Client: The site on our target, bacterial Invasion associated locus B, mixes charged and polar side chains with hydrophobic patches across strands and loops. How does a nanobody cover the greasy parts while satisfying the polar ones?

The target is: MSESLMRTRLLTLAAAIAIATMTAAQAQKPAVQQPATSAATLPNGASSVNETFGDWTVDCRIIERRKQCLLSQAQGNKETGRRVYAIELNPPAGGKTEGTILMPFGLNLDAGAVLKLDDKDLGKGLRFSTCVPQGCLLPVSFPAAATDAMRKGKKLVVASLNLSNGEAVTFNVSLNGFGPALARTGELAK

The starting nanobody is: EVQLVESGGGVVQPGRSLRLSCAASGFTFSKYGMHWVRQAPGKGLEWIGNIEFKGSKDYNPSLKSLVTISRDDSTNTLYLQMNSLRAEDTAIYYCARDWSFIFPIVYWGKGTLVTVSS

Here is the predicted structure of the unmutated complex.
Amino acid sequence: MSESLMRTRLLTLAAAIAIATMTAAQAQKPAVQQPATSAATLPNGASSVNETFGDWTVDCRIIERRKQCLLSQAQGNKETGRRVYAIELNPPAGGKTEGTILMPFGLNLDAGAVLKLDDKDLGKGLRFSTCVPQGCLLPVSFPAAATDAMRKGKKLVVASLNLSNGEAVTFNVSLNGFGPALARTGELAK
Amino acid sequence: EVQLVESGGGVVQPGRSLRLSCAASGFTFSKYGMHWVRQAPGKGLEWIGNIEFKGSKDYNPSLKSLVTISRDDSTNTLYLQMNSLRAEDTAIYYCARDWSFIFPIVYWGKGTLVTVSS
Repeated sequence: MSESLMRTRLLTLAAAIAIATMTAAQAQKPAVQQPATSAATLPNGASSVNETFGDWTVDCRIIERRKQCLLSQAQGNKETGRRVYAIELNPPAGGKTEGTILMPFGLNLDAGAVLKLDDKDLGKGLRFSTCVPQGCLLPVSFPAAATDAMRKGKKLVVASLNLSNGEAVTFNVSLNGFGPALARTGELAK
Repeated sequence: EVQLVESGGGVVQPGRSLRLSCAASGFTFSKYGMHWVRQAPGKGLEWIGNIEFKGSKDYNPSLKSLVTISRDDSTNTLYLQMNSLRAEDTAIYYCARDWSFIFPIVYWGKGTLVTVSS
């Protein structure tokens, strides 16, 4: 694993360009971020917050004056001890809650996945986008109506097909604590 | 506030063993994967290994025979056991916590110094 262990600091700088364009490797404007007008904050001036609601976790941090929050749940395979399934959601914005579902390798990717909320279909289904070393990714975008229904539900099932034998492979997402966690994530992200 | 505090560093003679600890607070430890990383003087970061929240472990192949990672979820503590220490194992040792499965290593401890010398 060669992932960078850097604490990333993003500096937003709007500087006048004068000259030295031939210092190509030093095209100076490192920061493309909008100017910080006020510091992003978390409760009690903290630089990070981690809160658990049932089976869901809200995790927020401040880096380079920007706030990042994530609402998540993960499940592992007891036999291997590895993370096999996960769902990570961004804070609600623009009437939607977007994120990514992680599924194991070995699936019929062309067949995609379907979502069921308490045994009822939730939309048209999902398409895999790509695979990473941890598994294969399903982008998801829940409209408010879907998240409203999920706040009242018990279980969200993500079902796909094993490539070699065609049997169902399911991720059973517990919705225990989802409503409070989603609300808190939106609140912290403001 | 998420906090990670390493301890157990110090001066140790070559050939000996040393166990490092990382105390975690401010989050539900049992729900996250954890890593050990080190940085020798004047060198870049070197990943030692990880332990997933359900206990699966992966190690840097060059260090696999020398180290063992373990965790105790009841005490929120991550451990690194190092054996047969050599002068080149002199480094600052950090523990780190995952954040997301796309960009996993974000939260870092302050590190503990291990010096292997006669």

Consultant: We can take that one mutation at a time, comparing each with the incumbent, the best design so far. All structures and outcomes here are computed, not measured, and real binding may differ. Numbering is sequential along each chain, with no antibody scheme.

Client: In the binder's CDR3, W99 lies against target D59, Q68 and L70 and hydrogen-bonds to D59. Suppose W99F is introduced. What happens to binding?

Consultant: Probably little change, so the incumbent stays. In a shifted pose, phenylalanine covers the same target residues plus R61. The tryptophan's hydrogen bond appears dispensable.

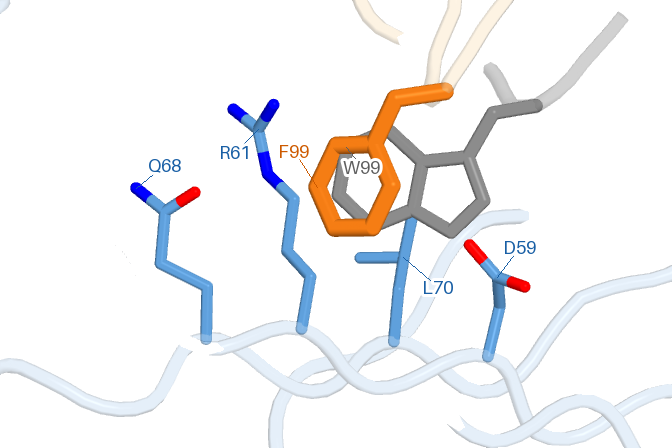
W99F is shown with the old side chain gray, the new one orange, and target D59, R61, Q68 and L70 blue. In every panel, a dashed line is a polar contact in that particular model; the text counts only contacts that most of the models share.

Client: I'm curious whether W99N, at the same spot, holds the target more firmly.

Consultant: No, less firmly, by prediction. The pose moves and binder K54 reaches target G76, but asparagine finds no lasting contact. It is probably too short and polar to replace the ring.

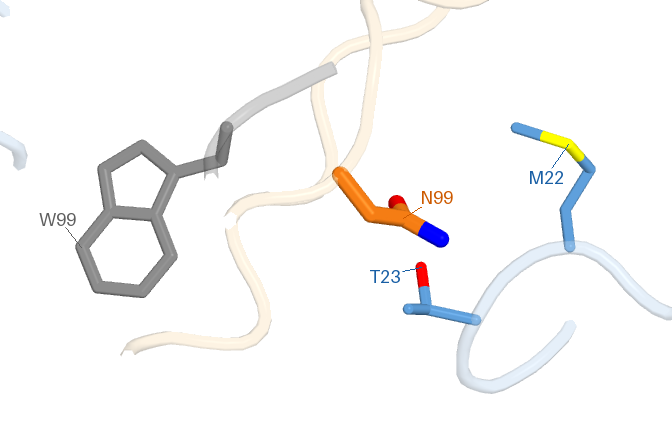
W99N is shown near target M22 and T23, with the old binder laid onto the new pose.

Client: The binder's Y32, in CDR1, hydrogen-bonds to target N50 and rests on T57. Summarise the consequence of Y32G.

Consultant: Greatly reduced predicted binding. The nanobody can no longer be placed reliably on the target. Glycine removes both ring and hydroxyl, and may also loosen the loop.

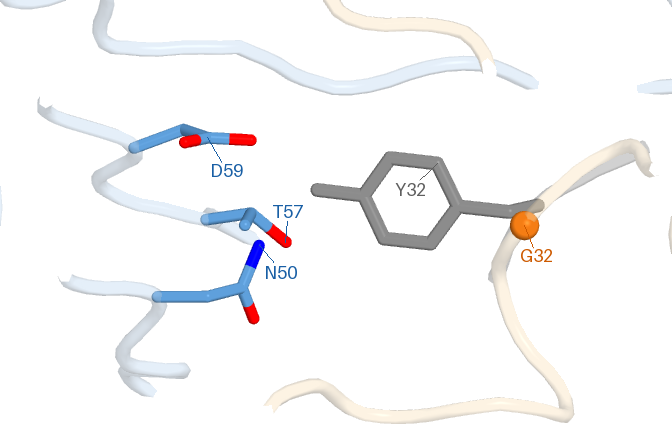
Y32G is shown with target N50, T57 and D59.

Client: In CDR3, Y107 leans on target S48 and R61 and hydrogen-bonds to D59. Is Y107T an upgrade?

Consultant: No, a predicted downgrade. Threonine only grazes target R61, apparently lacking the reach to span this surface. A new hydrogen bond from binder Y32 to target D59 does not make up for it.

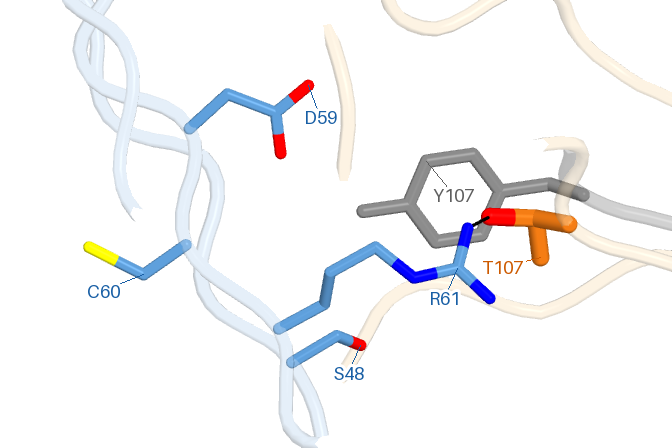
Y107T is shown with target S48, D59 and R61.

Client: P104 in CDR3 has no consistent contact with the target. Is P104F tighter or looser than the incumbent?

Consultant: Looser, as modelled. Phenylalanine finds no steady partner either, while the pose shifts and binder K54 meets target G76. The contacts don't explain the loss; proline may help shape the loop.

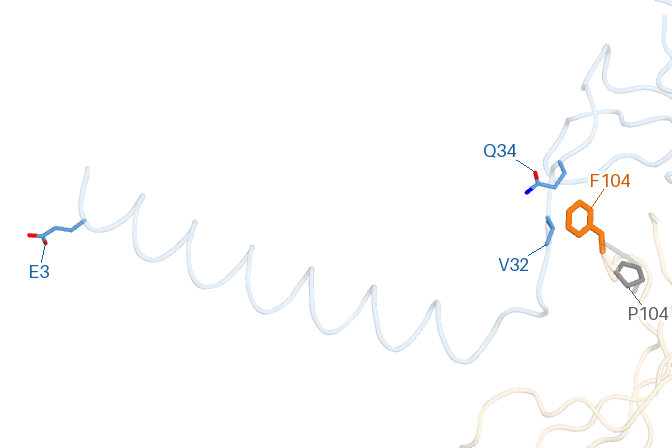
P104F is shown with target E3, V32 and Q34.

Client: In CDR2, F53 sits against target A74, Q75 and R83. What would F53Y do to binding?

Consultant: It would probably weaken. Tyrosine hydrogen-bonds to the target's G76 backbone but leaves A74. Binder S56 loses its backbone bond to target G81, and binder E1 its packing against target S47. Accommodating the hydroxyl seems to disturb the fit.

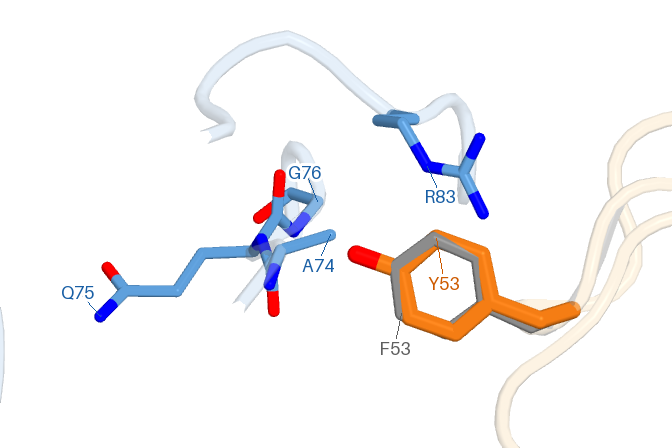
F53Y is shown with target A74, Q75, G76 and R83.

Client: Does replacing that same ring through F53V give a firmer hold?

Consultant: No, a far weaker one is expected. No dependable bound arrangement emerges. Valine keeps the hydrophobic character, so this patch probably needs the ring's size and shape too.

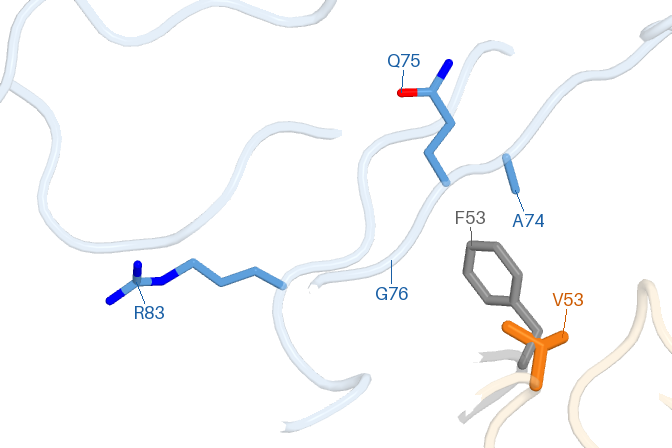
F53V is shown with target A74, Q75, G76 and R83.

Client: S56 in CDR2 nestles against target G81 and R82, hydrogen-bonding to R82 and the backbones of T80 and G81. How would you sum up S56G?

Consultant: Greatly enhanced predicted binding, making this the incumbent. Glycine keeps only the backbone bond to target G81, but the pose shifts: binder E52 forms a salt bridge with target R82, and binder F53 and K54 both meet target G76. Removing the side chain may let CDR2 settle better against this target loop.

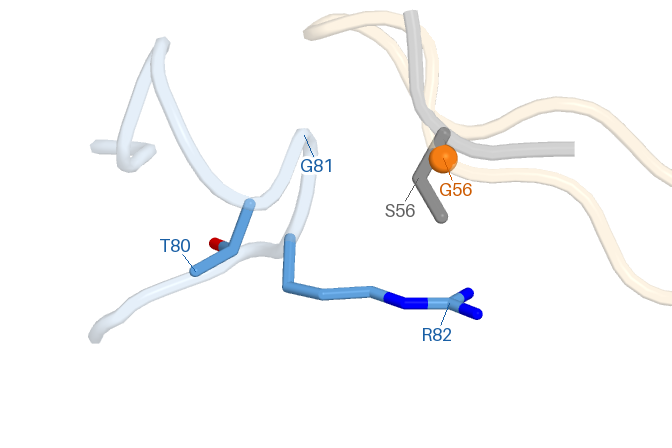
S56G is shown with target T80, G81 and R82.

Client: V106 in CDR3 touches target R61. With S56G carried forward, is V106D an upgrade?

Consultant: No, a large predicted downgrade. Aspartate keeps that contact and adds a salt bridge to R61, but packing is lost between binder V2 and target S48, and between binder W99 and target Q68. Stripping water from the charge may cost more than the bridge repays.

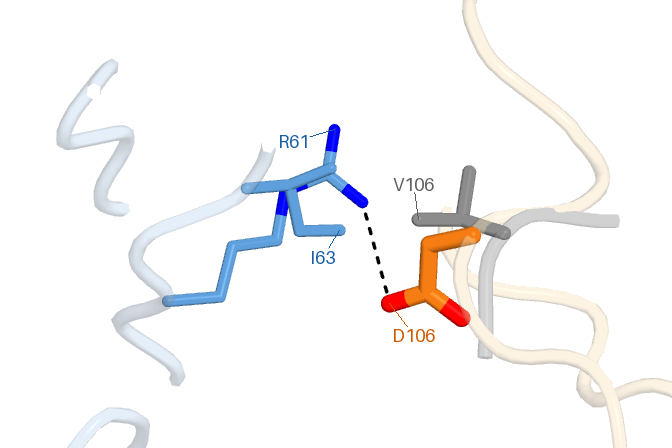
V106D is shown with target R61 and I63.

Client: F101 in CDR3 covers target A86, E88, T100, L102 and L137, and its backbone hydrogen-bonds to E88. Is F101A tighter or looser?

Consultant: Neither; predicted affinity roughly matches the incumbent, which stays. Alanine keeps the backbone bond and touches target R83. In the shifted pose, binder I102 meets target T100 and binder Y107 hydrogen-bonds to target D59, perhaps offsetting the lost ring.

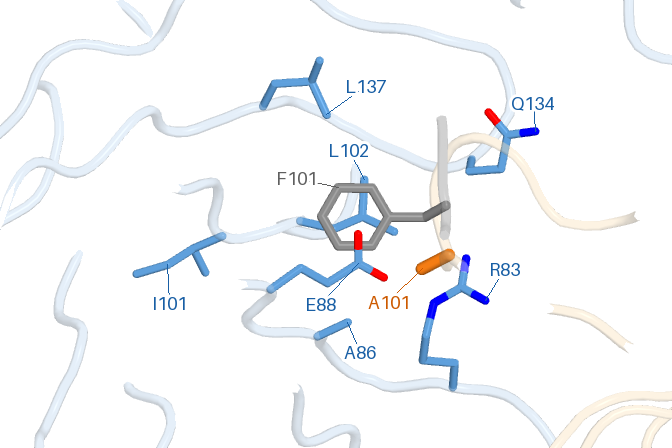
F101A is shown with target R83, A86, E88, L102 and L137.

Client: In the incumbent, W99 lies across target D59 to R61 and Q68 to L70. Suppose this step introduces W99Q?

Consultant: Binding would probably weaken. Glutamine hydrogen-bonds to target D59 but loses the packing, although the pose moves and binder I102 reaches target T100. Together with the phenylalanine and asparagine results, this suggests that a broad ring matters more here than a polar bond.

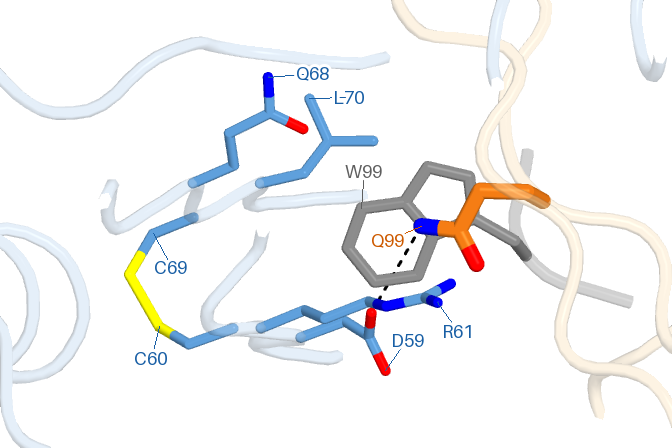
W99Q is shown with target D59, R61, Q68 and L70.

Client: K31 in CDR1 only brushes target T52, G54, D55 and T57. I wonder whether K31R leaves the target more firmly bound.

Consultant: Yes, more firmly in the prediction, and it becomes the incumbent. As the pose adjusts, arginine rests on target D55 and hydrogen-bonds to T57 and the backbones of G54 and W56. Its guanidinium group can probably bridge acceptors that lysine's single amine cannot.

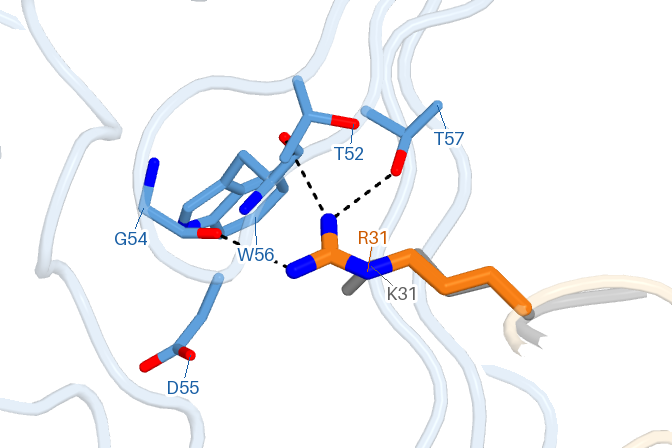
K31R is shown with target G54, D55, W56 and T57.

Client: With S56G and K31R in place, binder W99 contacts target D59, Q68 and L70. Summarise the effect of W99F in this setting.

Consultant: Essentially unaltered predicted binding, so tryptophan stays. The pose shifts, phenylalanine again adds target R61 to those contacts, and binder Y107 hydrogen-bonds to target D59. Either aromatic seems to serve.

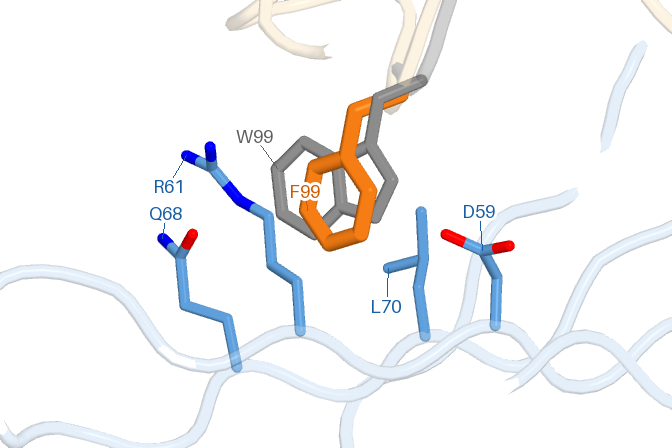
W99F is shown with target D59, R61, Q68 and L70.

Client: Binder F101 still has its ring on the patch around target L102 and its backbone bonded to target E88. Is F101P an upgrade?

Consultant: No, a steep downgrade is predicted. Proline touches target S72 and A86 and makes a backbone bond to R83, but the bond to E88 is gone. The altered pose gives binder Y32 and I102 new contacts without rescuing it. Since alanine is tolerated, the likely trouble is proline's missing backbone NH or its rigidity.

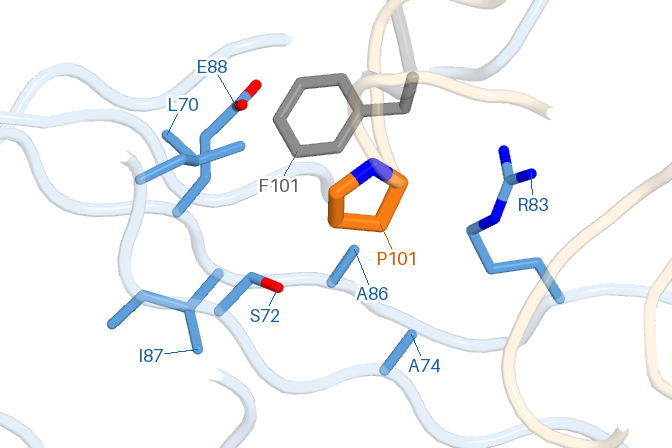
F101P is shown with target S72, R83, A86 and E88.

Client: Back at binder V106, which rests on target R61, is V106A tighter or looser?

Consultant: Neither; computed affinity is about level, and the incumbent stays. Alanine scarcely reaches R61, while a pose shift brings binder I102 onto target L137. Valine's contact looks dispensable, suggesting that aspartate's penalty comes from what it introduces.

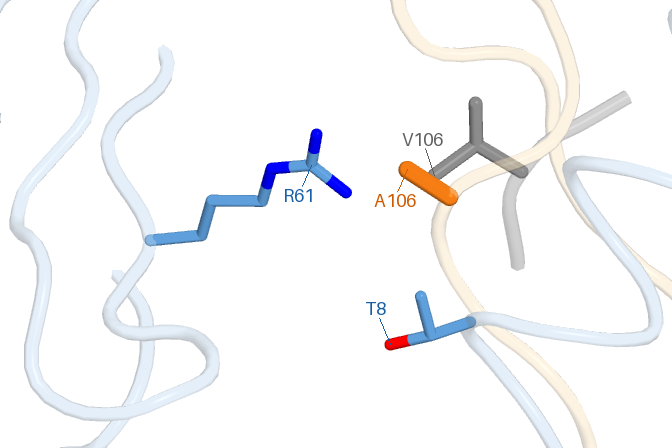
V106A is shown with target T8 and R61.

Client: I105 in CDR3 has no stable partner on the target. What would happen with I105F?

Consultant: Probably little change in binding, so it is not kept. The pose moves and phenylalanine touches target M6, outside the main site, with no apparent benefit.

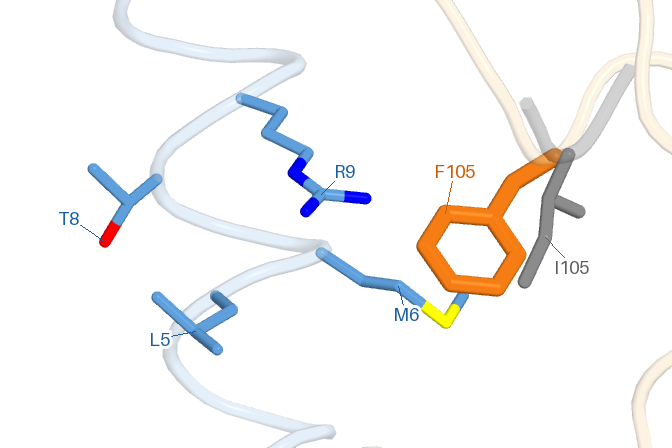
I105F is shown with target L5, M6, T8 and R9.

Client: Which design comes out best overall?

Consultant: The one carrying S56G and K31R. It is predicted to bind far better than the start, with a confidently modelled interface.

Its sequence is: EVQLVESGGGVVQPGRSLRLSCAASGFTFSRYGMHWVRQAPGKGLEWIGNIEFKGGKDYNPSLKSLVTISRDDSTNTLYLQMNSLRAEDTAIYYCARDWSFIFPIVYWGKGTLVTVSS

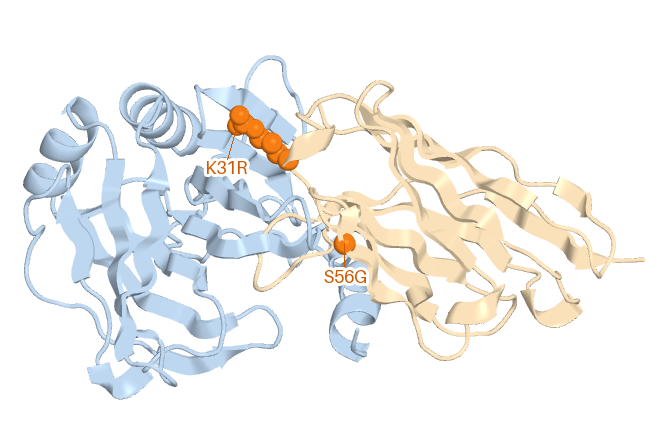
The final complex is shown with the target pale blue, the binder pale orange, and the mutated positions S56G and K31R as orange spheres.

Client: So what does this target want from a binder?

Consultant: The predictions favor glycine at binder position 56, beside target G81, with binder E52 and D58 pairing with target R82. They favor arginine at binder 31, donating hydrogen bonds along target G54 to T57. Binder R97 also forms a salt bridge with target D59, though no step tests it.

Aromatics appear to carry much of the packing: the binder does best with tyrosine at 32 and 107, phenylalanine at 53, and tryptophan or phenylalanine at 99. At binder 101, a backbone able to bond to target E88 seems more important than the ring, and at 106 a small nonpolar side chain suffices.

In the binder, the predictions argue against trading the rings at 32, 53, 99 or 107 for small or polar side chains, adding a hydroxyl at 53, placing proline at 101 or aspartate at 106, and replacing P104 with phenylalanine. A new hydrogen bond or salt bridge seems to help only when the surrounding fit survives.